Side-chain recognition between a minibinder and a DUF7793 protein

The target was a DUF7793 domain-containing protein from Thalassotalea, and the sequence used may represent just one domain of it.

Target sequence: MIQNQHGCVHIECQGNIIIATLTGAFNDLGANTYAQGVEKVVESFHENKYAILVDNTKLEGGTPEAYQIVEQHNQWLNSTSLVAKAFVVRSEVTTNLIKSLSPSVNQQTTKSFNEKSEAMKWLQTLLK

The site combined helical residues (P64, Y67, V93, T94, N96, L97, S100 and L101) with loop residues (A25, L59 through T63, and S91). It offered hydrocarbon side chains, polar groups and, at G61 and G62, backbone with no side chain to cover it. The binder was a helical miniprotein of 64 residues.

Starting sequence: MSEAERRRRFEQALEILLELLEEEIEEYGEPSEDEVREVAMAYGLDEEAARMLLEEYRRRKAAQ

Predicted starting complex, target first:
Amino acid sequence: MIQNQHGCVHIECQGNIIIATLTGAFNDLGANTYAQGVEKVVESFHENKYAILVDNTKLEGGTPEAYQIVEQHNQWLNSTSLVAKAFVVRSEVTTNLIKSLSPSVNQQTTKSFNEKSEAMKWLQTLLK
Amino acid sequence: MSEAERRRRFEQALEILLELLEEEIEEYGEPSEDEVREVAMAYGLDEEAARMLLEEYRRRKAAQ
Repeated sequence: MIQNQHGCVHIECQGNIIIATLTGAFNDLGANTYAQGVEKVVESFHENKYAILVDNTKLEGGTPEAYQIVEQHNQWLNSTSLVAKAFVVRSEVTTNLIKSLSPSVNQQTTKSFNEKSEAMKWLQTLLK
Repeated sequence: MSEAERRRRFEQALEILLELLEEEIEEYGEPSEDEVREVAMAYGLDEEAARMLLEEYRRRKAAQ
């Protein structure tokens, strides 16, 4: 029996900044769409430095299986040229969950923001 | 999921919510229903457990 994907992922780039927007509640299939989508863009940057903005303001949650995929994804990212990751959130709960359930993210340079524009400015500064 | 595993997940979820209290000493607040639901989902807990999490958070905050 095939499960339907839960959670919607939109990925775009501005220069070497990957912008991922997550909407809704994520199961493993949705988390895999997010992870594979970001990783594909990362591979297109080869050895060049890049950054990620994750817009979580419309994120409603994730299952344990979704977070297992996020942890695998963060392990993979930690061997790449990632400079920084910005989280745009409405609540510190989301950030606390990510750091607890994906310990590999704690090896990354990360910062949380309430506004997407401030997150972009921070990432642009670090990429220069 | 066994009763013991459900209890372990409940305690882990509660710890996340209690960390919010420690970080917001100046704040009067409690987690929103959406925040509790997000935490419960992350630990594989249902809506009934989410309500129980909020009740237990309130009890522990009142005991401070």

All structures and outcomes here were computed, and no measurement of affinity supports them. Each trial made one or two swaps in the working design, the best-ranked binder up to that point, and was judged against it.

Trial 1. A42F+G44W placed aromatic rings at the end of the binder's second helix and in the adjoining loop. A42 had rested against target Y67 and L97 and shared a backbone-to-backbone hydrogen bond with G62, while G44 had grazed target P64. The variant ranked far worse. It could not be placed reliably on the target. Crowding where the backbones met was a plausible cause, though the two swaps could not be judged separately.

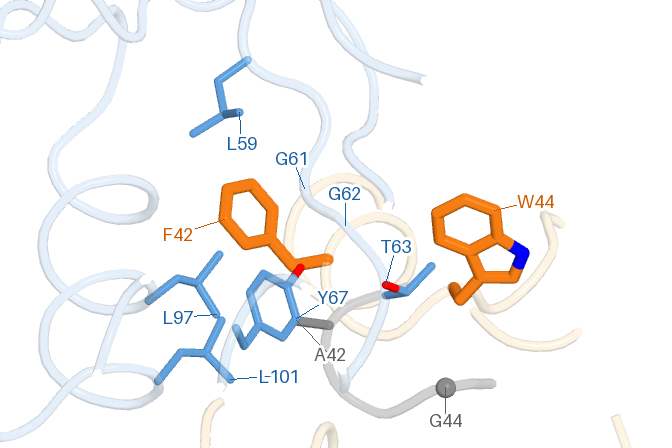
A42F+G44W near target G62, Y67, L97 and L101, with old side chains in gray, new ones in orange and target residues in blue. These views use one predicted model apiece and draw its polar contacts as dashes; the text counts only contacts that most of the models share.

Trial 2. E35P+Y43V altered both ends of the second helix. Binder E35 had hydrogen-bonded to target S91 and lain against S91 and V93, and Y43 had leaned on target L101. The modelled interaction became much weaker. P35 kept only the V93 contact, and V43 merely brushed P64, although binder L20 gained contact with target N96. Proline cannot offer a side-chain hydrogen bond and valine has little reach, so either loss may have contributed.

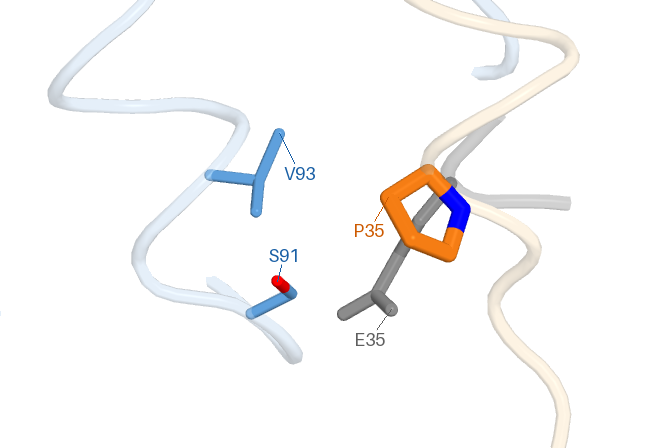
E35P beside target S91 and V93.

Trial 3. M41N shortened a second-helix residue that had lain across target A25, G61 and G62. The swap was predicted to be deleterious. N41 made only glancing contact with G62, T63 and P64. Flexible, nonpolar methionine could probably mould itself to the glycine-rich loop and reach A25 in a way that a short amide could not.

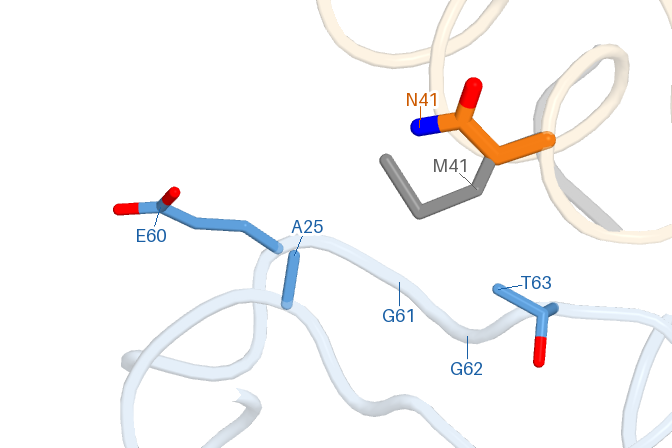
M41N with target A25 and the loop from E60 to T63.

Trial 4. E35Y exchanged the binder glutamate that met target S91 and V93 for tyrosine. This design ranked far below the working design, and its position on the target was uncertain. Tyrosine can also form hydrogen bonds, but its rigid ring presumably could not reproduce the fit of a flexible carboxylate against the serine.

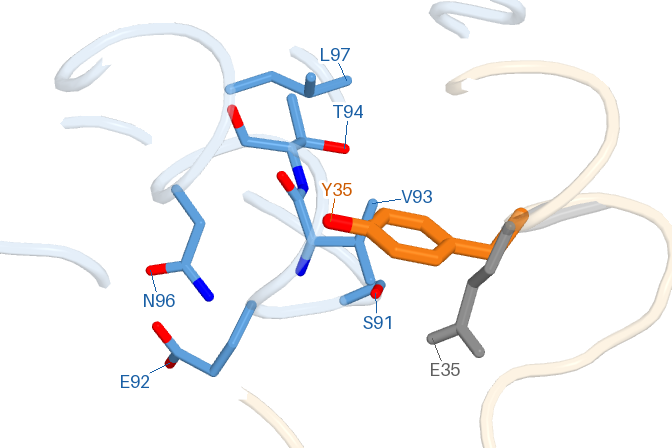
E35Y laid onto the working design's pose, near target S91, E92 and V93.

Trial 5. E38T+V39I changed neighbours in the second helix. E38 had hydrogen-bonded to target T94 and touched T94 and L97, and V39 had also met L97. The pair ranked worse. T38 bonded instead to the backbone of target E60, while I39 lay against V93. The binder also lost the contacts of I16 with L97 and of E35 with S91. The new hydrogen bond apparently did not make up for the thinner coverage of L97 and T94, though neither swap was isolated.

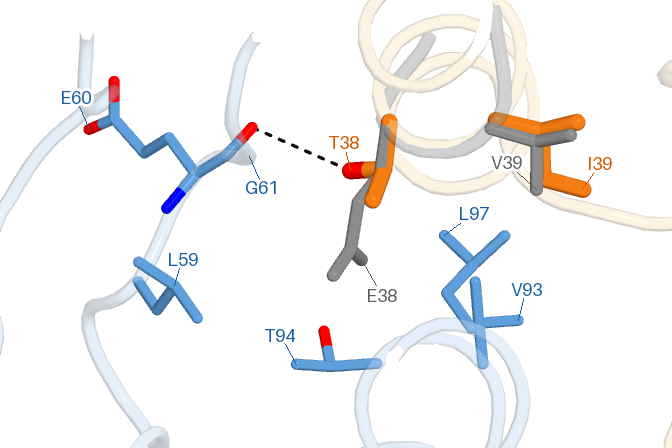
E38T+V39I among target E60, V93, T94 and L97.

Trial 6. V39S put a hydroxyl-bearing residue where the binder's valine had met target L97. The predicted effect was strongly deleterious, and no dependable binding arrangement emerged. Serine is smaller and more polar than valine, so it probably left the leucine without a hydrophobic partner at the centre of the interface.

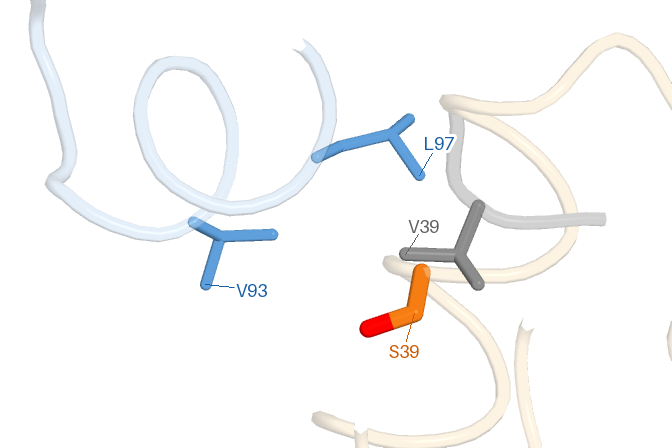
V39S facing target V93 and L97.

Trial 7. A42I enlarged the binder alanine that sat against target Y67 and L97 and bonded to the G62 backbone. The ranking fell sharply. The model gave no trustworthy placement for the binder. Isoleucine branches close to the main chain, and its bulk likely prevented the close approach that the backbone hydrogen bond required.

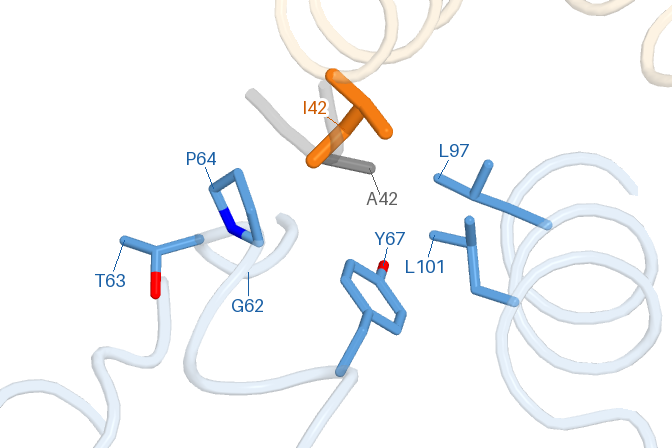
A42I surrounded by target G62, Y67, L97 and L101.

Trial 8. E23A trimmed a glutamate in the loop after the binder's first helix, where it had only skimmed target N96. The swap was predicted to be neutral. A23 had no persistent contact with the target, which suggested that the glutamate's marginal one had added little. The working design kept E23.

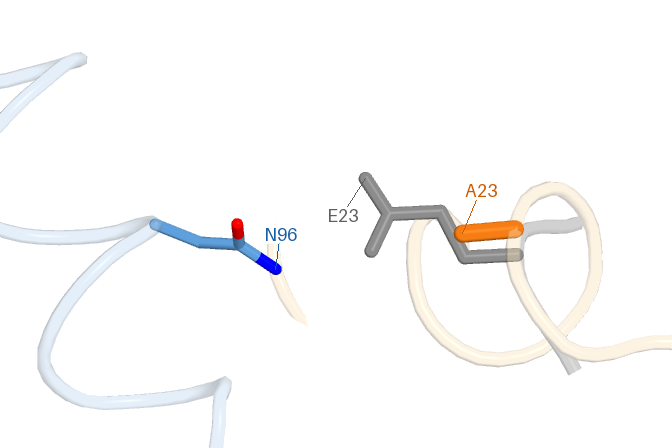
E23A near target N96.

Trial 9. R9E+E38S reversed a charge in the first helix and shortened a side chain in the second. Binder R9 had lightly touched target P64, and E38 had engaged T94 and L97. The variant ranked much worse. E9 made no lasting contact, S38 only grazed E60, G61 and L97, and binder E35 no longer lay against S91. As in trial 5, a short residue at 38 failed to bond with T94. That was a likely cause, but the charge reversal could not be excluded.

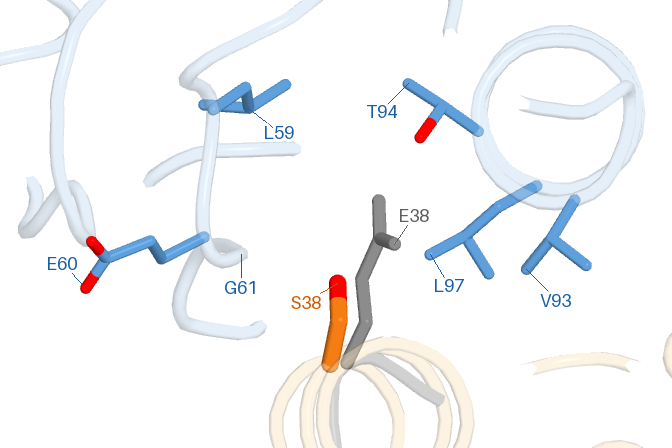
E38S with target E60, G61, T94 and L97.

Trial 10. E35S+G44Y replaced the binder's hydrogen-bonding partner for target S91 and the loop glycine next to target P64. The modelled interaction weakened greatly, leaving no well-defined complex. Serine may have been too short to reach S91, and tyrosine may have crowded the target or strained a turn suited to glycine. Their shares in the result remained unknown.

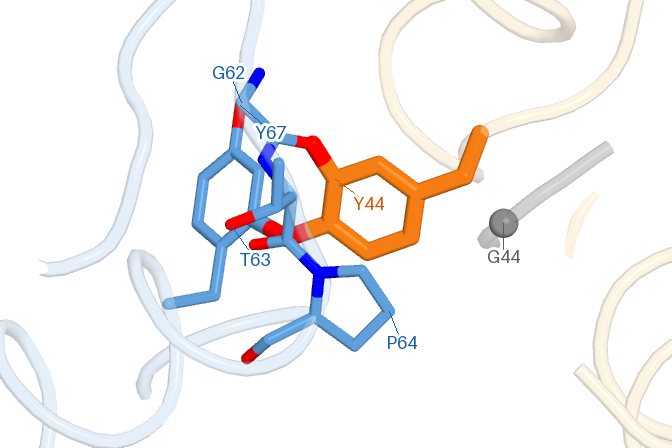
G44Y near target G62, T63, P64 and Y67.

Trial 11. Y43A removed the ring that the binder's second helix had presented to target L101. It ranked worse. A43 had just a faint contact with P64 and, like the valine of trial 2, did not reach L101. This single swap suggested that a large side chain was useful for covering that leucine.

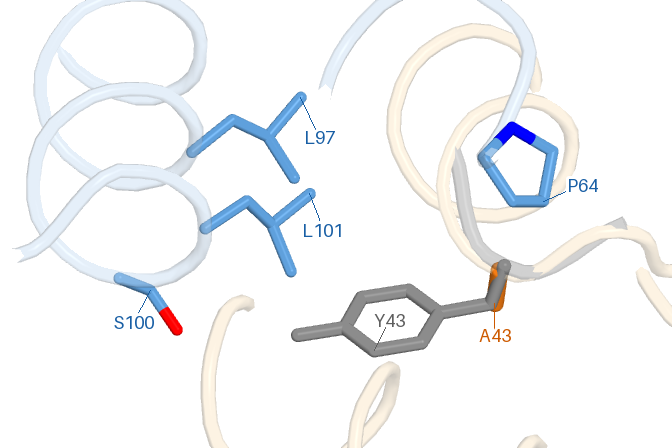
Y43A with target P64, L97, S100 and L101.

Trial 12. A42L set leucine in place of the binder alanine beside target G62, Y67 and L97. A large deterioration was predicted. Again the binder had no reliable placement. Leucine branches farther from the backbone than isoleucine, yet both fared badly, which pointed to size rather than branching as the limit here.

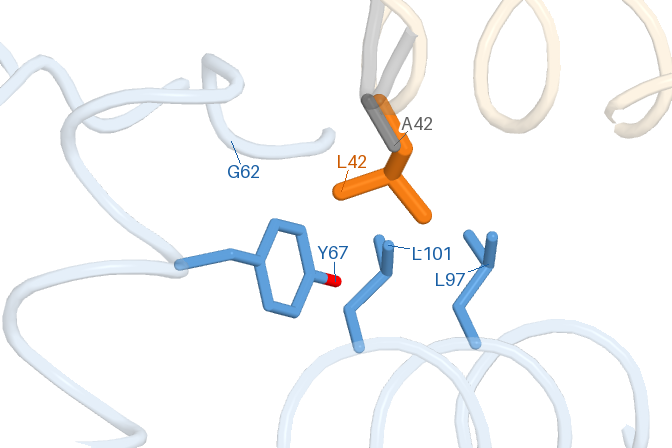
A42L laid onto the working design's pose, among target G62, Y67, L97 and L101.

Trial 13. M41H substituted an imidazole ring for the binder methionine spanning target A25, G61 and G62. The modelled interaction got weaker. H41 lay against G62 and T63, and binder E19 gained a hydrogen bond to target N96. Like asparagine, histidine gave up A25 and G61, supporting the inference that this surface suited a long, pliable, nonpolar chain.

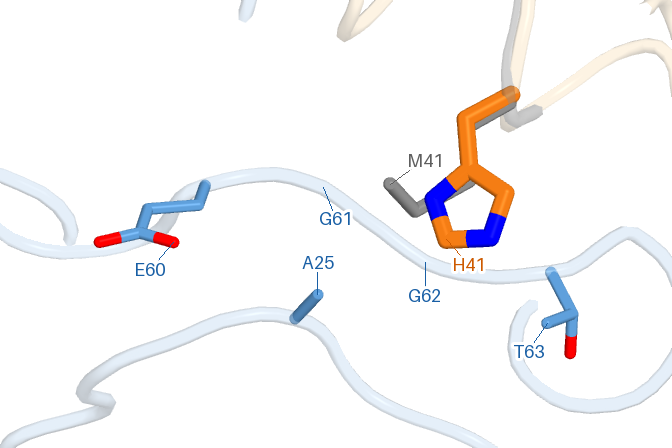
M41H against target A25, G61, G62 and T63.

Trial 14. I16F+E55A changed the binder's first and third helices. I16 had touched target N96 and L97, whereas E55 had no regular contact with the target. The combination was predicted to be beneficial and became the working design. F16 retained N96 and L97 and extended to S100, while A55 remained away from the interface. Broader coverage of the target helix by the ring was a plausible explanation, but an indirect effect of E55A was also possible.

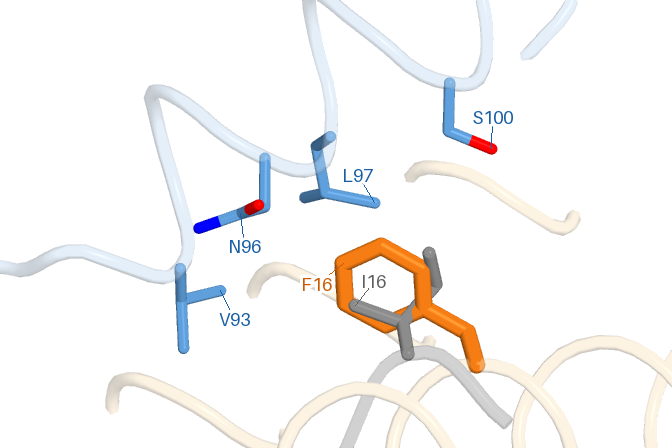
I16F alongside target N96, L97 and S100.

Trial 15. L21Y replaced a first-helix leucine that had made no sustained contact with the target. The variant ranked better and was carried forward, together with the swaps of trial 14. Y21 reached target V93, although F16 lost its contact with S100. The longer aromatic side chain probably helped bury the valine, already flanked by binder L20 and E35, and the S100 contact appeared dispensable.

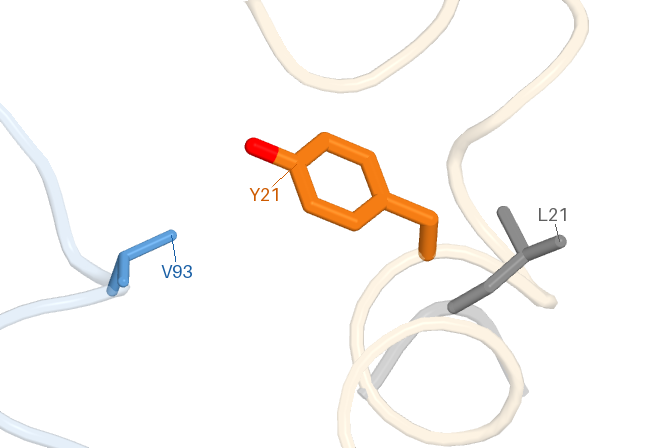
L21Y beside target V93.

Trial 16. E35P+Y43G was made in this updated working design, at the residues that had met target S91 and V93, and L101, respectively. The result was a far worse ranking, with no credible binding geometry. Neither replacement could supply the original side-chain chemistry, and both tend to destabilize helices. The changes in the first helix evidently did not offset this combination.

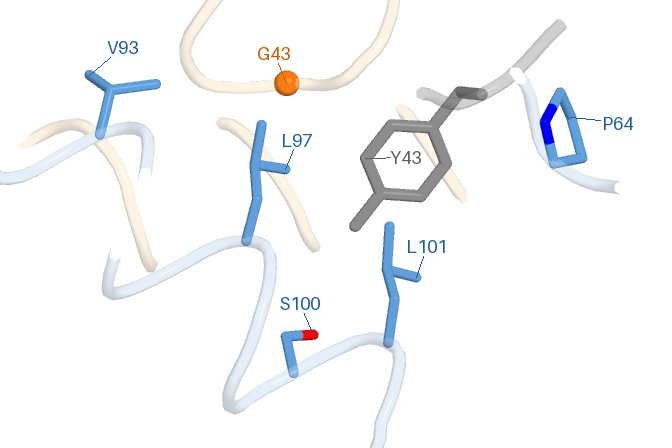
Y43G laid onto the working design's pose, near target P64, L97 and L101.

Trial 17. L18E introduced a charge at a first-helix position that had no consistent contact with the target. The ranking was essentially unchanged, and the swap was not kept. E18 also stayed clear of the target, probably in surroundings that could accommodate either kind of side chain.

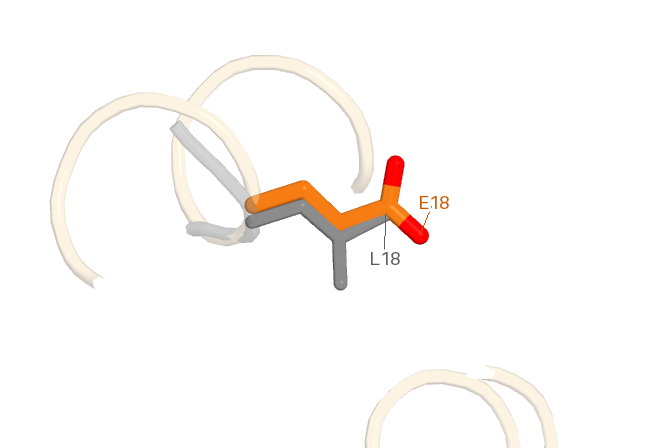
L18E, with no target residue close enough to be drawn.

Trial 18. L20F+I25P changed a first-helix leucine that by then touched target V93 and N96, along with a loop isoleucine outside the interface. The pair was predicted to be neutral and was not adopted. F20 kept both contacts and added target E92, while P25 did not engage the target. The extra contact may have been worth little, or the two swaps may have offset each other.

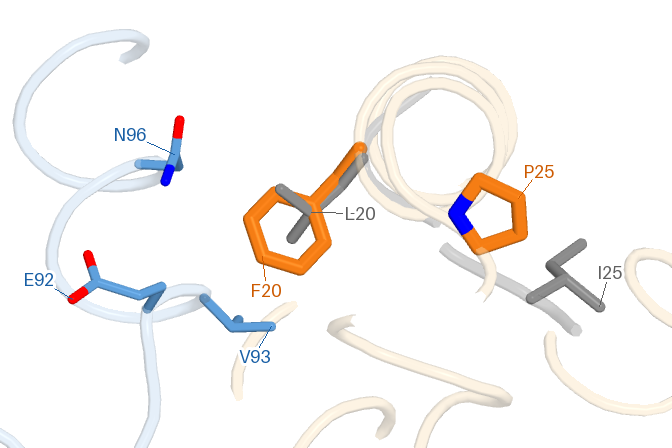
L20F+I25P, with target E92, V93 and N96.

The best design overall was that of trial 15, carrying I16F+L21Y+E55A. It ranked better than the start, and its interface was predicted with confidence.

Final sequence: MSEAERRRRFEQALEFLLELYEEEIEEYGEPSEDEVREVAMAYGLDEEAARMLLAEYRRRKAAQ

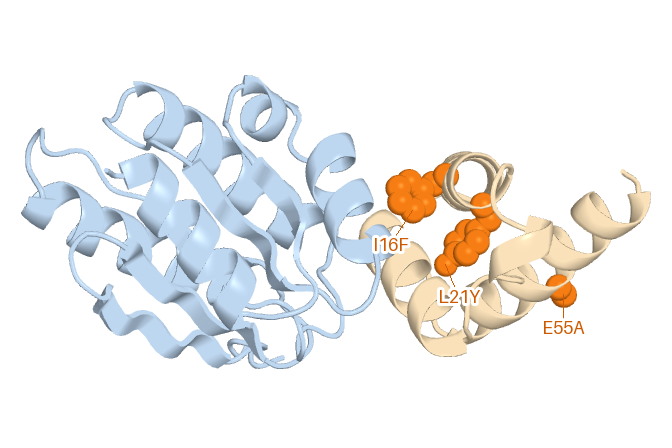
The whole final complex, with the target in pale blue, the binder in pale orange and side chains that differ from the start as orange spheres.

The predictions favored a close-fitting second helix as the core of the binder. Position 42 called for a very small residue, alanine, against target Y67 and L97 with its backbone bonded to G62. Around it they favored hydrophobic V39 on L97, flexible M41 across A25 and the glycine-rich loop, and the large ring of Y43 on L101. Glutamates at 35 and 38 supplied hydrogen bonds to target S91 and T94, although E38 was only ever changed alongside another residue.

The first helix offered more latitude. The predictions favored tyrosine at 21, joining L20 against target V93, and phenylalanine at 16 against N96 and L97, the latter tested only with E55A. Binder positions 18 and 23 tolerated the swaps tried. The changes to avoid were added bulk at 42, serine at 39, asparagine or histidine at 41, small residues at 43 and replacement of either hydrogen-bonding glutamate. Aromatic residues at 44 were also suspect, though never tested alone.